Substitutions in a nanobody against a phage head-tail connector protein

The target is a phage gp6-like head-tail connector protein from bacteria.

Target sequence: MIVTLNEAKKYLRVDHDDDDTIIRKFIRAAETLCEGTLRKAVEPVPINKVAALFAVAYLYEHRESADMDELTRMLRYILATEREVAF

Starting nanobody binder, numbered sequentially rather than by an antibody scheme: QVQLQESGGGLVQAGGSLRLSCTTSGFTGRILLNSWFRQAPGEEREFVGAILARSGYTDYADSVKGRFTISRDNAKNTFYLQMNSLKTEDTAVYYCARLVQDRRGRVARVWGQGTQVTVSS

In silico complex, binder last:
């Protein structure tokens, strides 16, 4: 895991423990989405951490109303180092 | 419609400082994230750092951490890259990029044209 629970809680500004289980779930989901986008294991480098935290916050704010296609597209943009070619 | 413009590049001696600016016009939606990248001749574009708009969280490539700082001026839709203790290996074209979301929820990534930074020994 490239984002710890404490890092995620700091970023989300959550100072209680009531959401720990679901935040851990969002961290795992975020890393899985990043892995799919990169087509390789998610290494603990800064751009991947930025992307993972972005995804955790998106999932935390949207919960069951999350648009996974939209999130995946946003992660693709964050993780790409060059202009994307649309077909 | 969305336009990004970098400024502040130039020639500087090693050990010196520069401050790059990334400004947008014609945009009425949300800025989700601002990133800086750089590309030296013959090399792939590399990540320098980013700021997440939600809370101002920043992180940087290891090669620049401690020397470069990203900040924002929300009133001017401007993000800055403060570059201190510059080294010759920092020589590159620097690009800003933003992830933006319009009022309909559509997301896009916008790039600037780039600004040259040259660090002489």
């Amino acid at each position: 895991m490239i984002v710890t629970l404490n890092e995620a809680k700091k970023y989300l500004r959550v100072d209680h423990d009531d959401d720990d289980t679901i935040i851990r779930k969002f961290i795992r989901a975020a890393e899985t989405l990043c892995e799919g986008t990169l087509r390789k294991a998610v290494e603990p480098v800064p751009i991947n951490k930025v992307a993972a935290l972005f995804a955790v916050a998106y999932l935390y704010e949207h919960r069951e109303s999350a648009d996974m296609d939209e999130l995946t597209r946003m992660l693709r943009y964050i993780l790409a180092t060059e202009r994307e070619v649309a077909f | 419609q969305v336009q990004l413009q970098e400024s502040g590049g130039g020639l500087v001696q090693a050990g010196g400082s520069l401050r790059l600016s990334c400004t947008t016009s014609g945009f009425t939606g949300r800025i989700l994230l601002n990133s800086w990248f750089r590309q030296a001749p013959g090399e792939e574009r590399e990540f320098v750092g980013a700021i997440l708009a939600r809370s101002g969280y920043t992180d940087y490539a290891d090669s620049v951490k401690g020397r470069f700082t990203i900040s924002r001026d929300n009133a001017k839709n401007t993000f800055y890259l403060q570059m201190n203790s510059l080294k010759t290996e920092d020589t590159a074209v620097y690009y800003c990029a933003r992830l933006v979301q319009d009022r309909r929820g559509r997301v896009a990534r916008v790039w600037g044209q780039g600004t040259q930074v040259t660090v002489s020994s």

All structures and binding outcomes here are computational predictions, and none has been measured.

Design 1 makes the binder substitutions Arg54Ala, Arg103Ser and Gly105Pro, and predicted affinity falls sharply. In the starting binder, Arg54 in the CDR2 loop forms a salt bridge with target Glu61, hydrogen-bonds to the backbone of target Tyr11 and rests against target Leu12. The other two positions, in CDR3, have little contact, although proline could restrict the loop's shape. The variant cannot be placed reliably on the target, so the cause stays open.

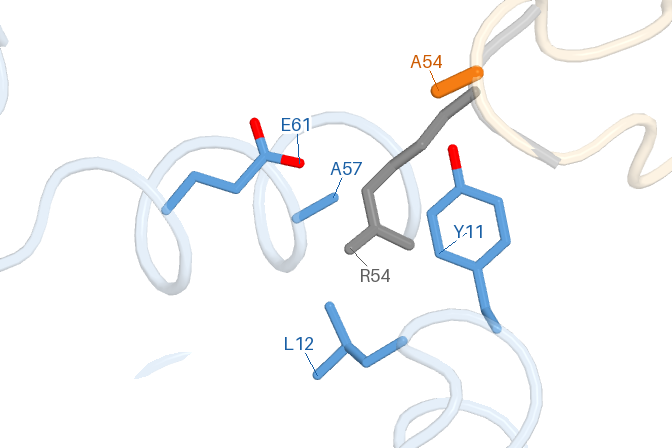
Binder Arg54Ala is overlaid on the earlier pose, with the old side chain gray, the new one orange and target Tyr11, Leu12 and Glu61 blue. Dashes in these pictures mark polar contacts in a single prediction; the discussion ignores those that don't recur across predictions.

Design 2 applies Leu32Phe, Tyr57Trp and Arg109Tyr to the starting binder and greatly underperforms it in silico. Originally, binder Leu32 meets target Phe54, binder Tyr57 lies against target Tyr11 and Leu53, and binder Arg109 pairs with target Glu84. No dependable pose emerges. Larger rings may crowd the interface, and tyrosine cannot supply arginine's charge.

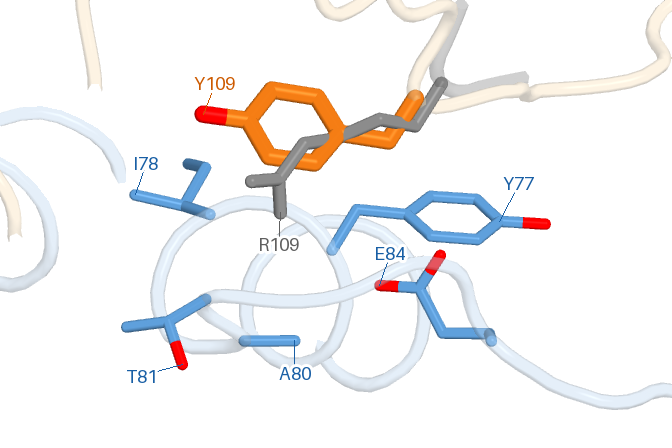
Binder Arg109Tyr is overlaid on the earlier pose near target Tyr77, Ala80 and Glu84.

Design 3, with Leu32Val and Leu52Phe, gives a large predicted loss. Both binder leucines touch target Phe54, and Leu52 also reaches target Tyr11 and Val50. Shortening one and enlarging the other may spoil the fit even though both stay hydrophobic, but the new arrangement is too uncertain to tell.

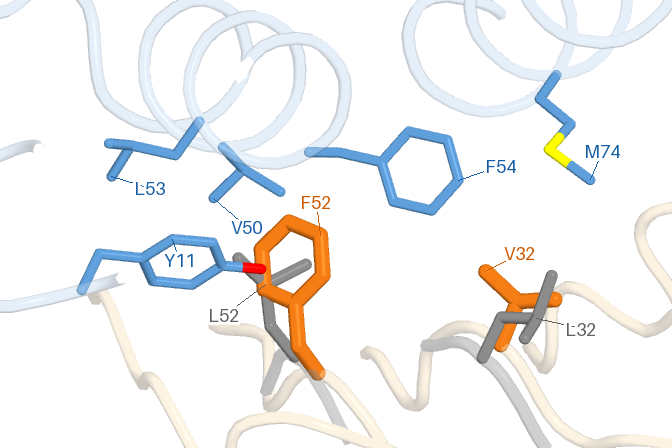
Binder Leu52Phe and Leu32Val are shown with target Tyr11, Val50 and Phe54.

Design 4 combines Leu99Ile and Arg109Tyr in CDR3 and is less likely to bind than the start, by the model. Binder Leu99 contacts target Phe54, Met74, Tyr77 and Ile78, whereas isoleucine, which branches closer to the backbone, keeps only Met74 and Ile78. Binder Tyr109 still leans on target Tyr77 but loses arginine's hydrogen bonds to the target backbone at Tyr77 and Ala80, along with the Glu84 salt bridge. Binder Arg54 also loses its polar contacts. Either substitution could be responsible.

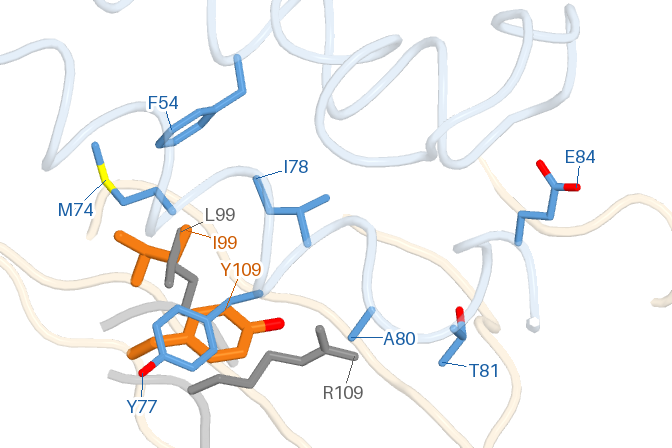
Binder Arg109Tyr and Leu99Ile are shown with target Phe54, Met74, Tyr77, Ile78 and Glu84.

Design 5 introduces Leu33Asn, Leu52Met and Val107Phe, and predicted affinity drops steeply. In the start, binder Leu33 touches target Ile78, and binder Val107 sits against target Met74 and Tyr77. Polar asparagine may suit this greasy surface poorly, and phenylalanine may need too much room, though there is no trustworthy pose to check.

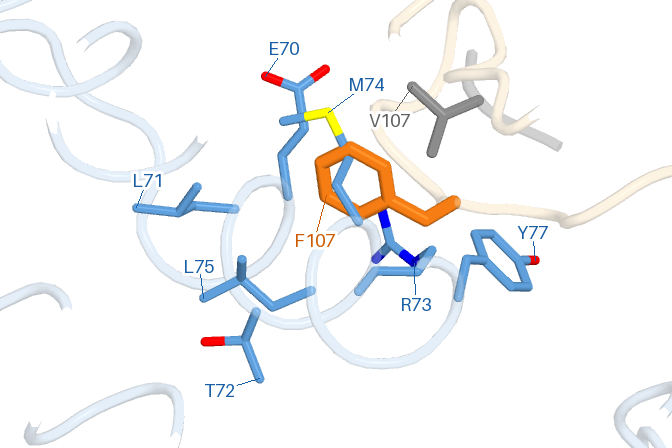
Binder Val107Phe is overlaid on the earlier pose near target Glu70, Met74 and Tyr77.

Design 6 puts Ser55Asp and Tyr57Glu into CDR2, for a large predicted loss. Both original binder residues lie against target Tyr11. The variant finds no convincing placement, plausibly because it removes an aromatic ring and brings in neighboring negative charges that are costly to bury.

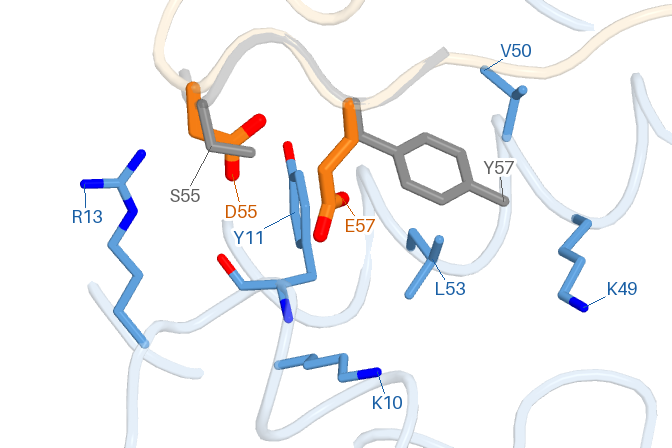
Binder Tyr57Glu and Ser55Asp are overlaid on the earlier pose near target Tyr11, Lys49 and Leu53.

Design 7 carries Leu33Met, Leu52Tyr, Leu99Ile and Arg109Met, and it underperforms the start by a wide margin in silico. It reshapes binder leucines that together cover the target from Tyr11 across Phe54 to Ile78, and it removes the charged group at binder position 109. Its own contacts are unresolved, but hydrophobic character alone seems insufficient.

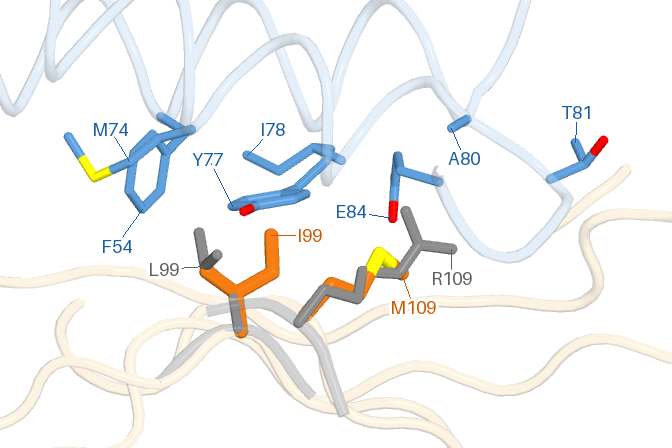
Binder Arg109Met and Leu99Ile are overlaid on the earlier pose near target Met74, Tyr77, Ile78 and Glu84.

Design 8, with Leu52Tyr, Tyr57Ala, Asp59Ala and Arg109Asp, is far less likely to bind, by the model. The alanines remove side chains that met target Tyr11, Leu53 and Pro46, while binder Asp109 might repel target Glu84. With no credible pose, these effects cannot be separated.

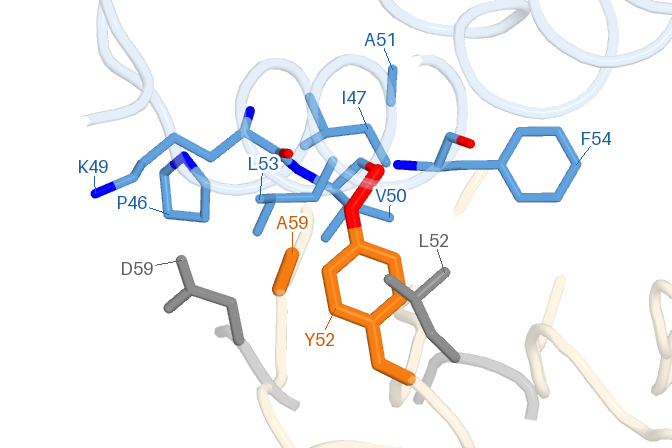
Binder Leu52Tyr and Asp59Ala are shown with target Pro46, Val50 and Phe54.

Design 9 makes Leu52Ile and Ser55Ile, and predicted affinity rises sharply over the start. Binder residue 52 keeps target Val50 and Phe54 while trading Tyr11 for Leu53. At binder position 55, serine touched only target Tyr11, but isoleucine also reaches Leu53 and Ala57. Fuller coverage of this hydrophobic patch probably outweighs binder Arg54's lost contacts with target Tyr11 and Leu12. Both substitutions carry forward in the best design so far.

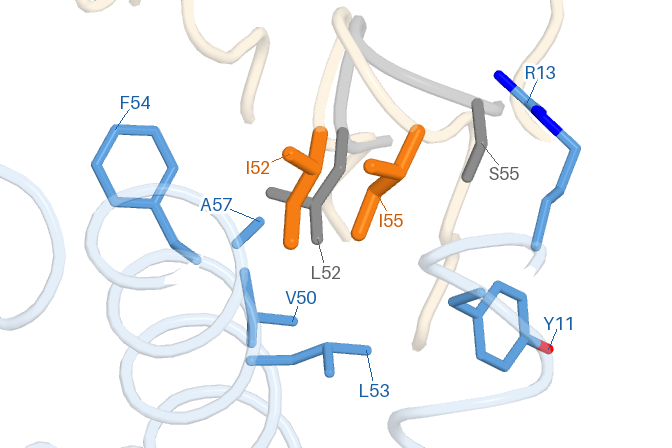
Binder Leu52Ile and Ser55Ile are shown with target Tyr11, Val50, Leu53, Phe54 and Ala57.

Design 10 adds Arg54Lys and Tyr57Val to design 9 and brings a large predicted loss. Lysine keeps the positive charge but leaves target Glu61 and ends up near the similarly charged target Arg13. Binder Val57 touches only target Lys49, where tyrosine covered Tyr11, Val50 and Leu53. The binder shifts, and its Leu32 comes off target Phe54 and Met74.

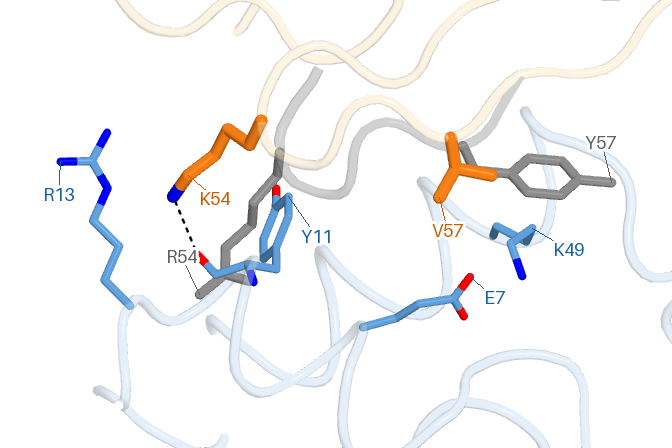
Binder Tyr57Val and Arg54Lys are shown near target Tyr11, Arg13 and Lys49, with the old binder overlaid on the new pose.

Design 11 adds Leu32Tyr, Asn34Asp, Arg106Asn and Arg109Gln to design 9 and outperforms it in silico. Binder Tyr32, in CDR1, keeps leucine's partners, target Phe54 and Met74, which may suit its ring. Binder Gln109 retains the hydrogen bond to the backbone of target Tyr77 but gives up Ala80. Binder positions 34 and 106 make no consistent contact before or after. Elsewhere, binder Val107 gains target Glu70 while binder Trp111 loses its packing, so the contacts do not clearly explain the gain. All four substitutions enter the best design so far.

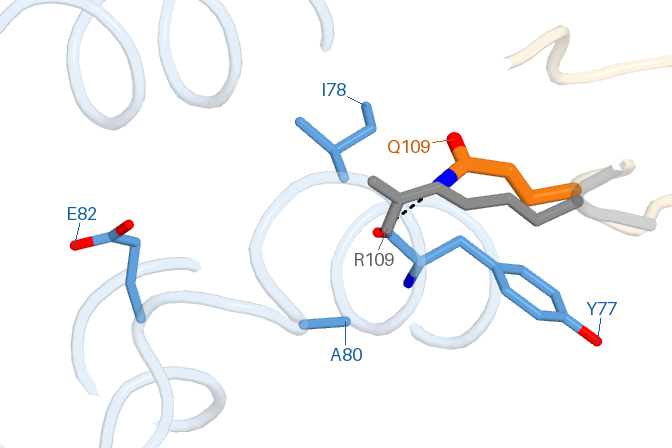
Binder Arg109Gln is shown with target Tyr77, Ile78 and Ala80.

Design 12 makes Leu33Ala, Arg54Ala and Asn106Thr, and predicted affinity falls far below that of design 11. The alanines remove the side chains that touched target Ile78 and paired with target Glu61, while binder Asn106 had no regular partner. The complex is too uncertain to assign blame.

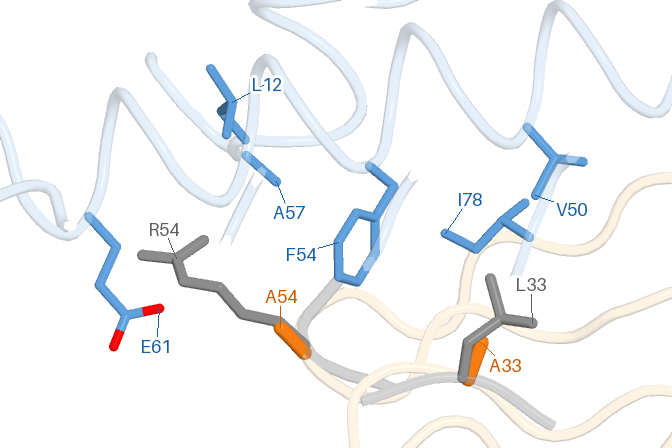
Binder Arg54Ala and Leu33Ala are overlaid on the earlier pose near target Phe54, Glu61 and Ile78.

Design 13 pairs Tyr32Asp with Tyr57Ile and is much less likely to bind, by the model. The binder adopts another pose, with its residue 32 moving from target Phe54 and Met74 to Tyr11, and its residue 57 keeping only target Lys49. This suggests that one or both tyrosines help hold the binder on the hydrophobic surface.

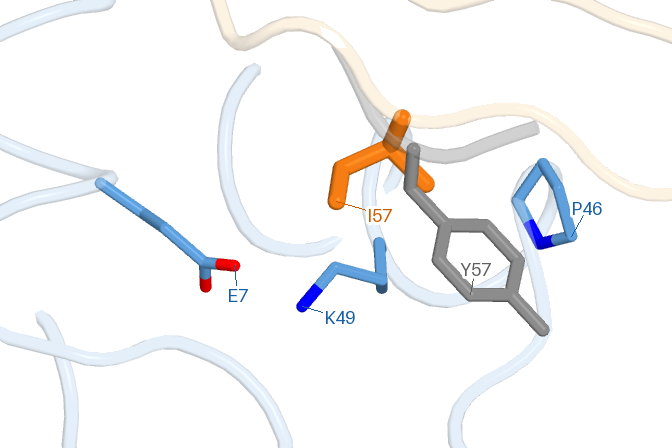
Binder Tyr57Ile is shown near target Glu7, Pro46 and Lys49, with the old binder overlaid on the new pose.

Design 14 introduces Arg30Tyr, Leu99Tyr, Val107Leu and Ala108Glu, with a large predicted loss. In design 11, binder Arg30 forms a salt bridge with target Glu61, which tyrosine cannot make. The other substitutions enlarge CDR3 residues already lying against target Met74 or Tyr77. Crowding is plausible, although no reliable structure confirms it.

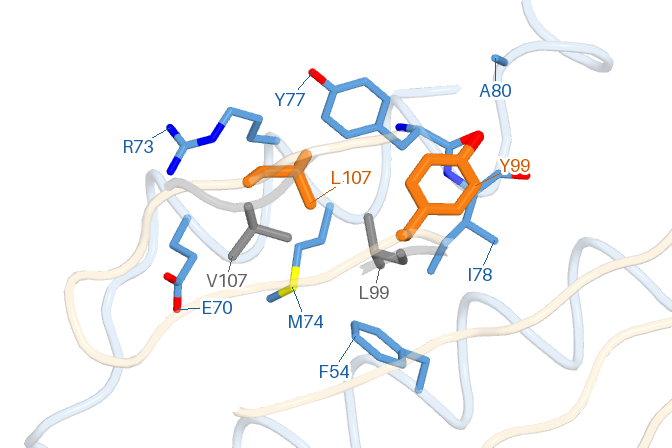
Binder Leu99Tyr and Val107Leu are overlaid on the earlier pose near target Phe54, Met74, Tyr77 and Ile78.

Design 15 carries Tyr32Leu, Ile55Thr, Val107Ile and Gln109Arg, and it greatly underperforms design 11 in silico. Binder Leu32 keeps the same partners, Ile107 adds target Tyr77, and Arg109 gains hydrogen bonds to the target backbone. However, binder Thr55 loses target Leu53 and Ala57, binder Leu99 loses target Met74, and binder Arg30 loses its salt bridge. The added contacts apparently do not compensate.

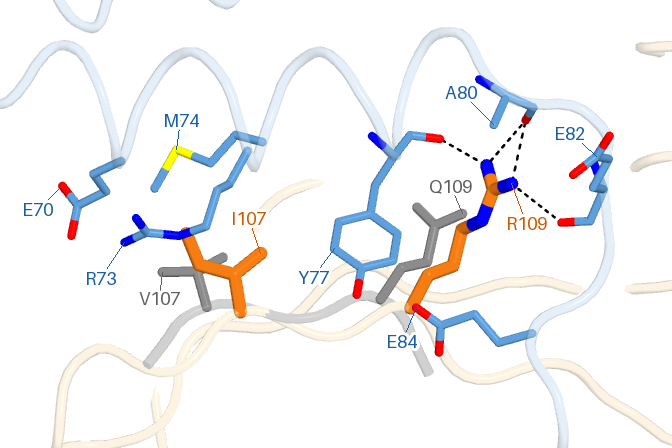
Binder Gln109Arg and Val107Ile are shown with target Glu70, Met74, Tyr77, Ala80 and Glu82.

Design 16 makes Arg54Ala, Thr58Ala and Gln101Lys, for a predicted gain over design 11. Binder Gln101 only grazed target Glu70, whereas lysine forms a salt bridge with it. Binder position 58 has no lasting contact either way, and Ala54 gives up target Glu61, which still pairs with binder Arg30. The new salt bridge may explain the gain, but it is not tested alone. Arg54Ala also appears in designs 1 and 12, so their losses probably depend on the accompanying residues. All three substitutions are kept in the best design so far.

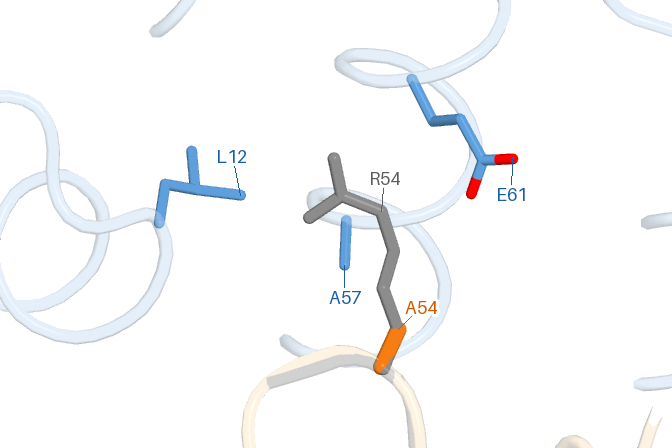
Binder Arg54Ala is shown with target Leu12, Ala57 and Glu61.

Design 17 applies Tyr32Thr, Leu33Tyr and Tyr57Leu to design 16, and predicted affinity falls steeply. Binder positions 33 and 57 keep their partners, but the smaller Thr32 leaves target Met74 and scarcely reaches Phe54. The binder slides, costing its framework residues Phe37 and Phe47 contacts with target Ile47, Thr81 and Pro46.

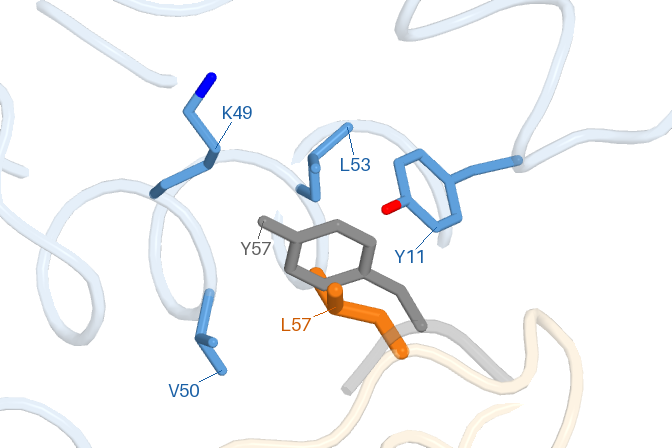
Binder Tyr57Leu is shown with target Tyr11, Val50 and Leu53.

Design 18, with Arg30Tyr, Tyr32Thr, Leu99Ile and Lys101Ile, is far less likely to bind than design 16, by the model. The salt bridges to target Glu61 and Glu70 disappear, and binder Thr32 has no stable partner. The binder docks differently, with its Ile101 on target Val50, Phe54 and Ile78 and its Ile99 displaced to target Ile47, Thr81 and Phe87. The charged pairs may have helped set its orientation.

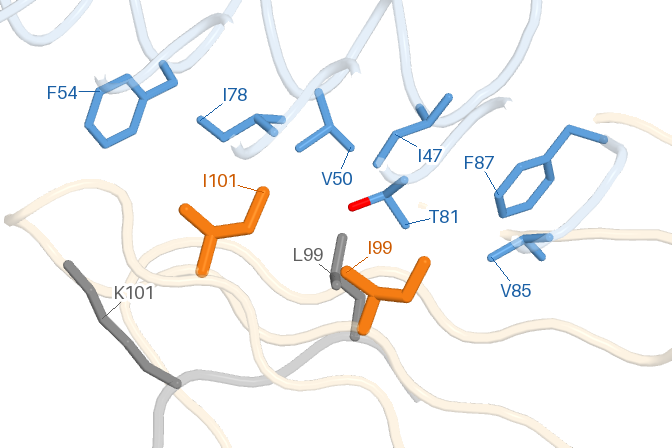
Binder Leu99Ile and Lys101Ile are shown near target Ile47, Val50, Phe54, Ile78 and Phe87, with the old binder overlaid on the new pose.

The best design overall is design 16, a large predicted gain over the start. It carries Leu32Tyr, Asn34Asp, Leu52Ile, Arg54Ala, Ser55Ile, Thr58Ala, Gln101Lys, Arg106Asn and Arg109Gln.

Final sequence: QVQLQESGGGLVQAGGSLRLSCTTSGFTGRIYLDSWFRQAPGEEREFVGAIIAAIGYADYADSVKGRFTISRDNAKNTFYLQMNSLKTEDTAVYYCARLVKDRRGNVAQVWGQGTQVTVSS

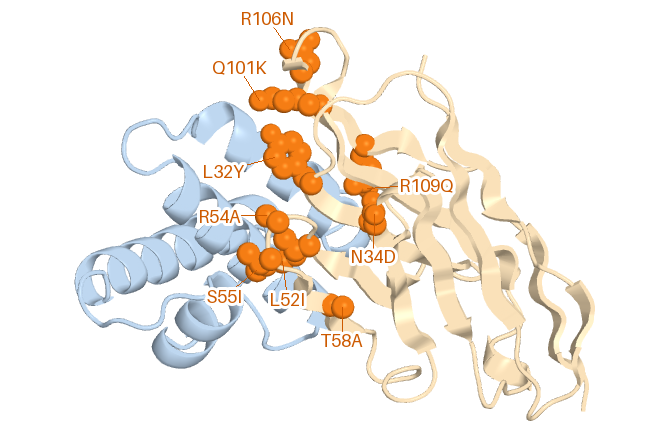
The final complex is shown with the target pale blue, the binder pale orange and side chains that differ from the start as orange spheres.

The predictions favor a binder that closely fits the target's hydrophobic helical surface. In CDR2, that means isoleucines at 52 and 55 and tyrosine at 57, covering target Tyr11, Val50, Leu53, Phe54 and Ala57. Binder Tyr32, Leu33, Leu99 and Val107 extend the packing across target Phe54, Met74, Tyr77 and Ile78, while framework Phe37 and Phe47 meet target Ile47. Around this core, the favored design has positive side chains at binder positions 30 and 101 for target Glu61 and Glu70, and a hydrogen-bond donor at 109 for the backbone of target Tyr77. Binder Arg54 appears dispensable in that setting.

The predictions disfavor designs that replace binder Leu33, Tyr57 or Leu99, put an aromatic ring or methionine at 52, place a small or acidic residue at 32, or make 55 polar. Every design changes several residues at once, so these preferences are inferred from combinations rather than established position by position.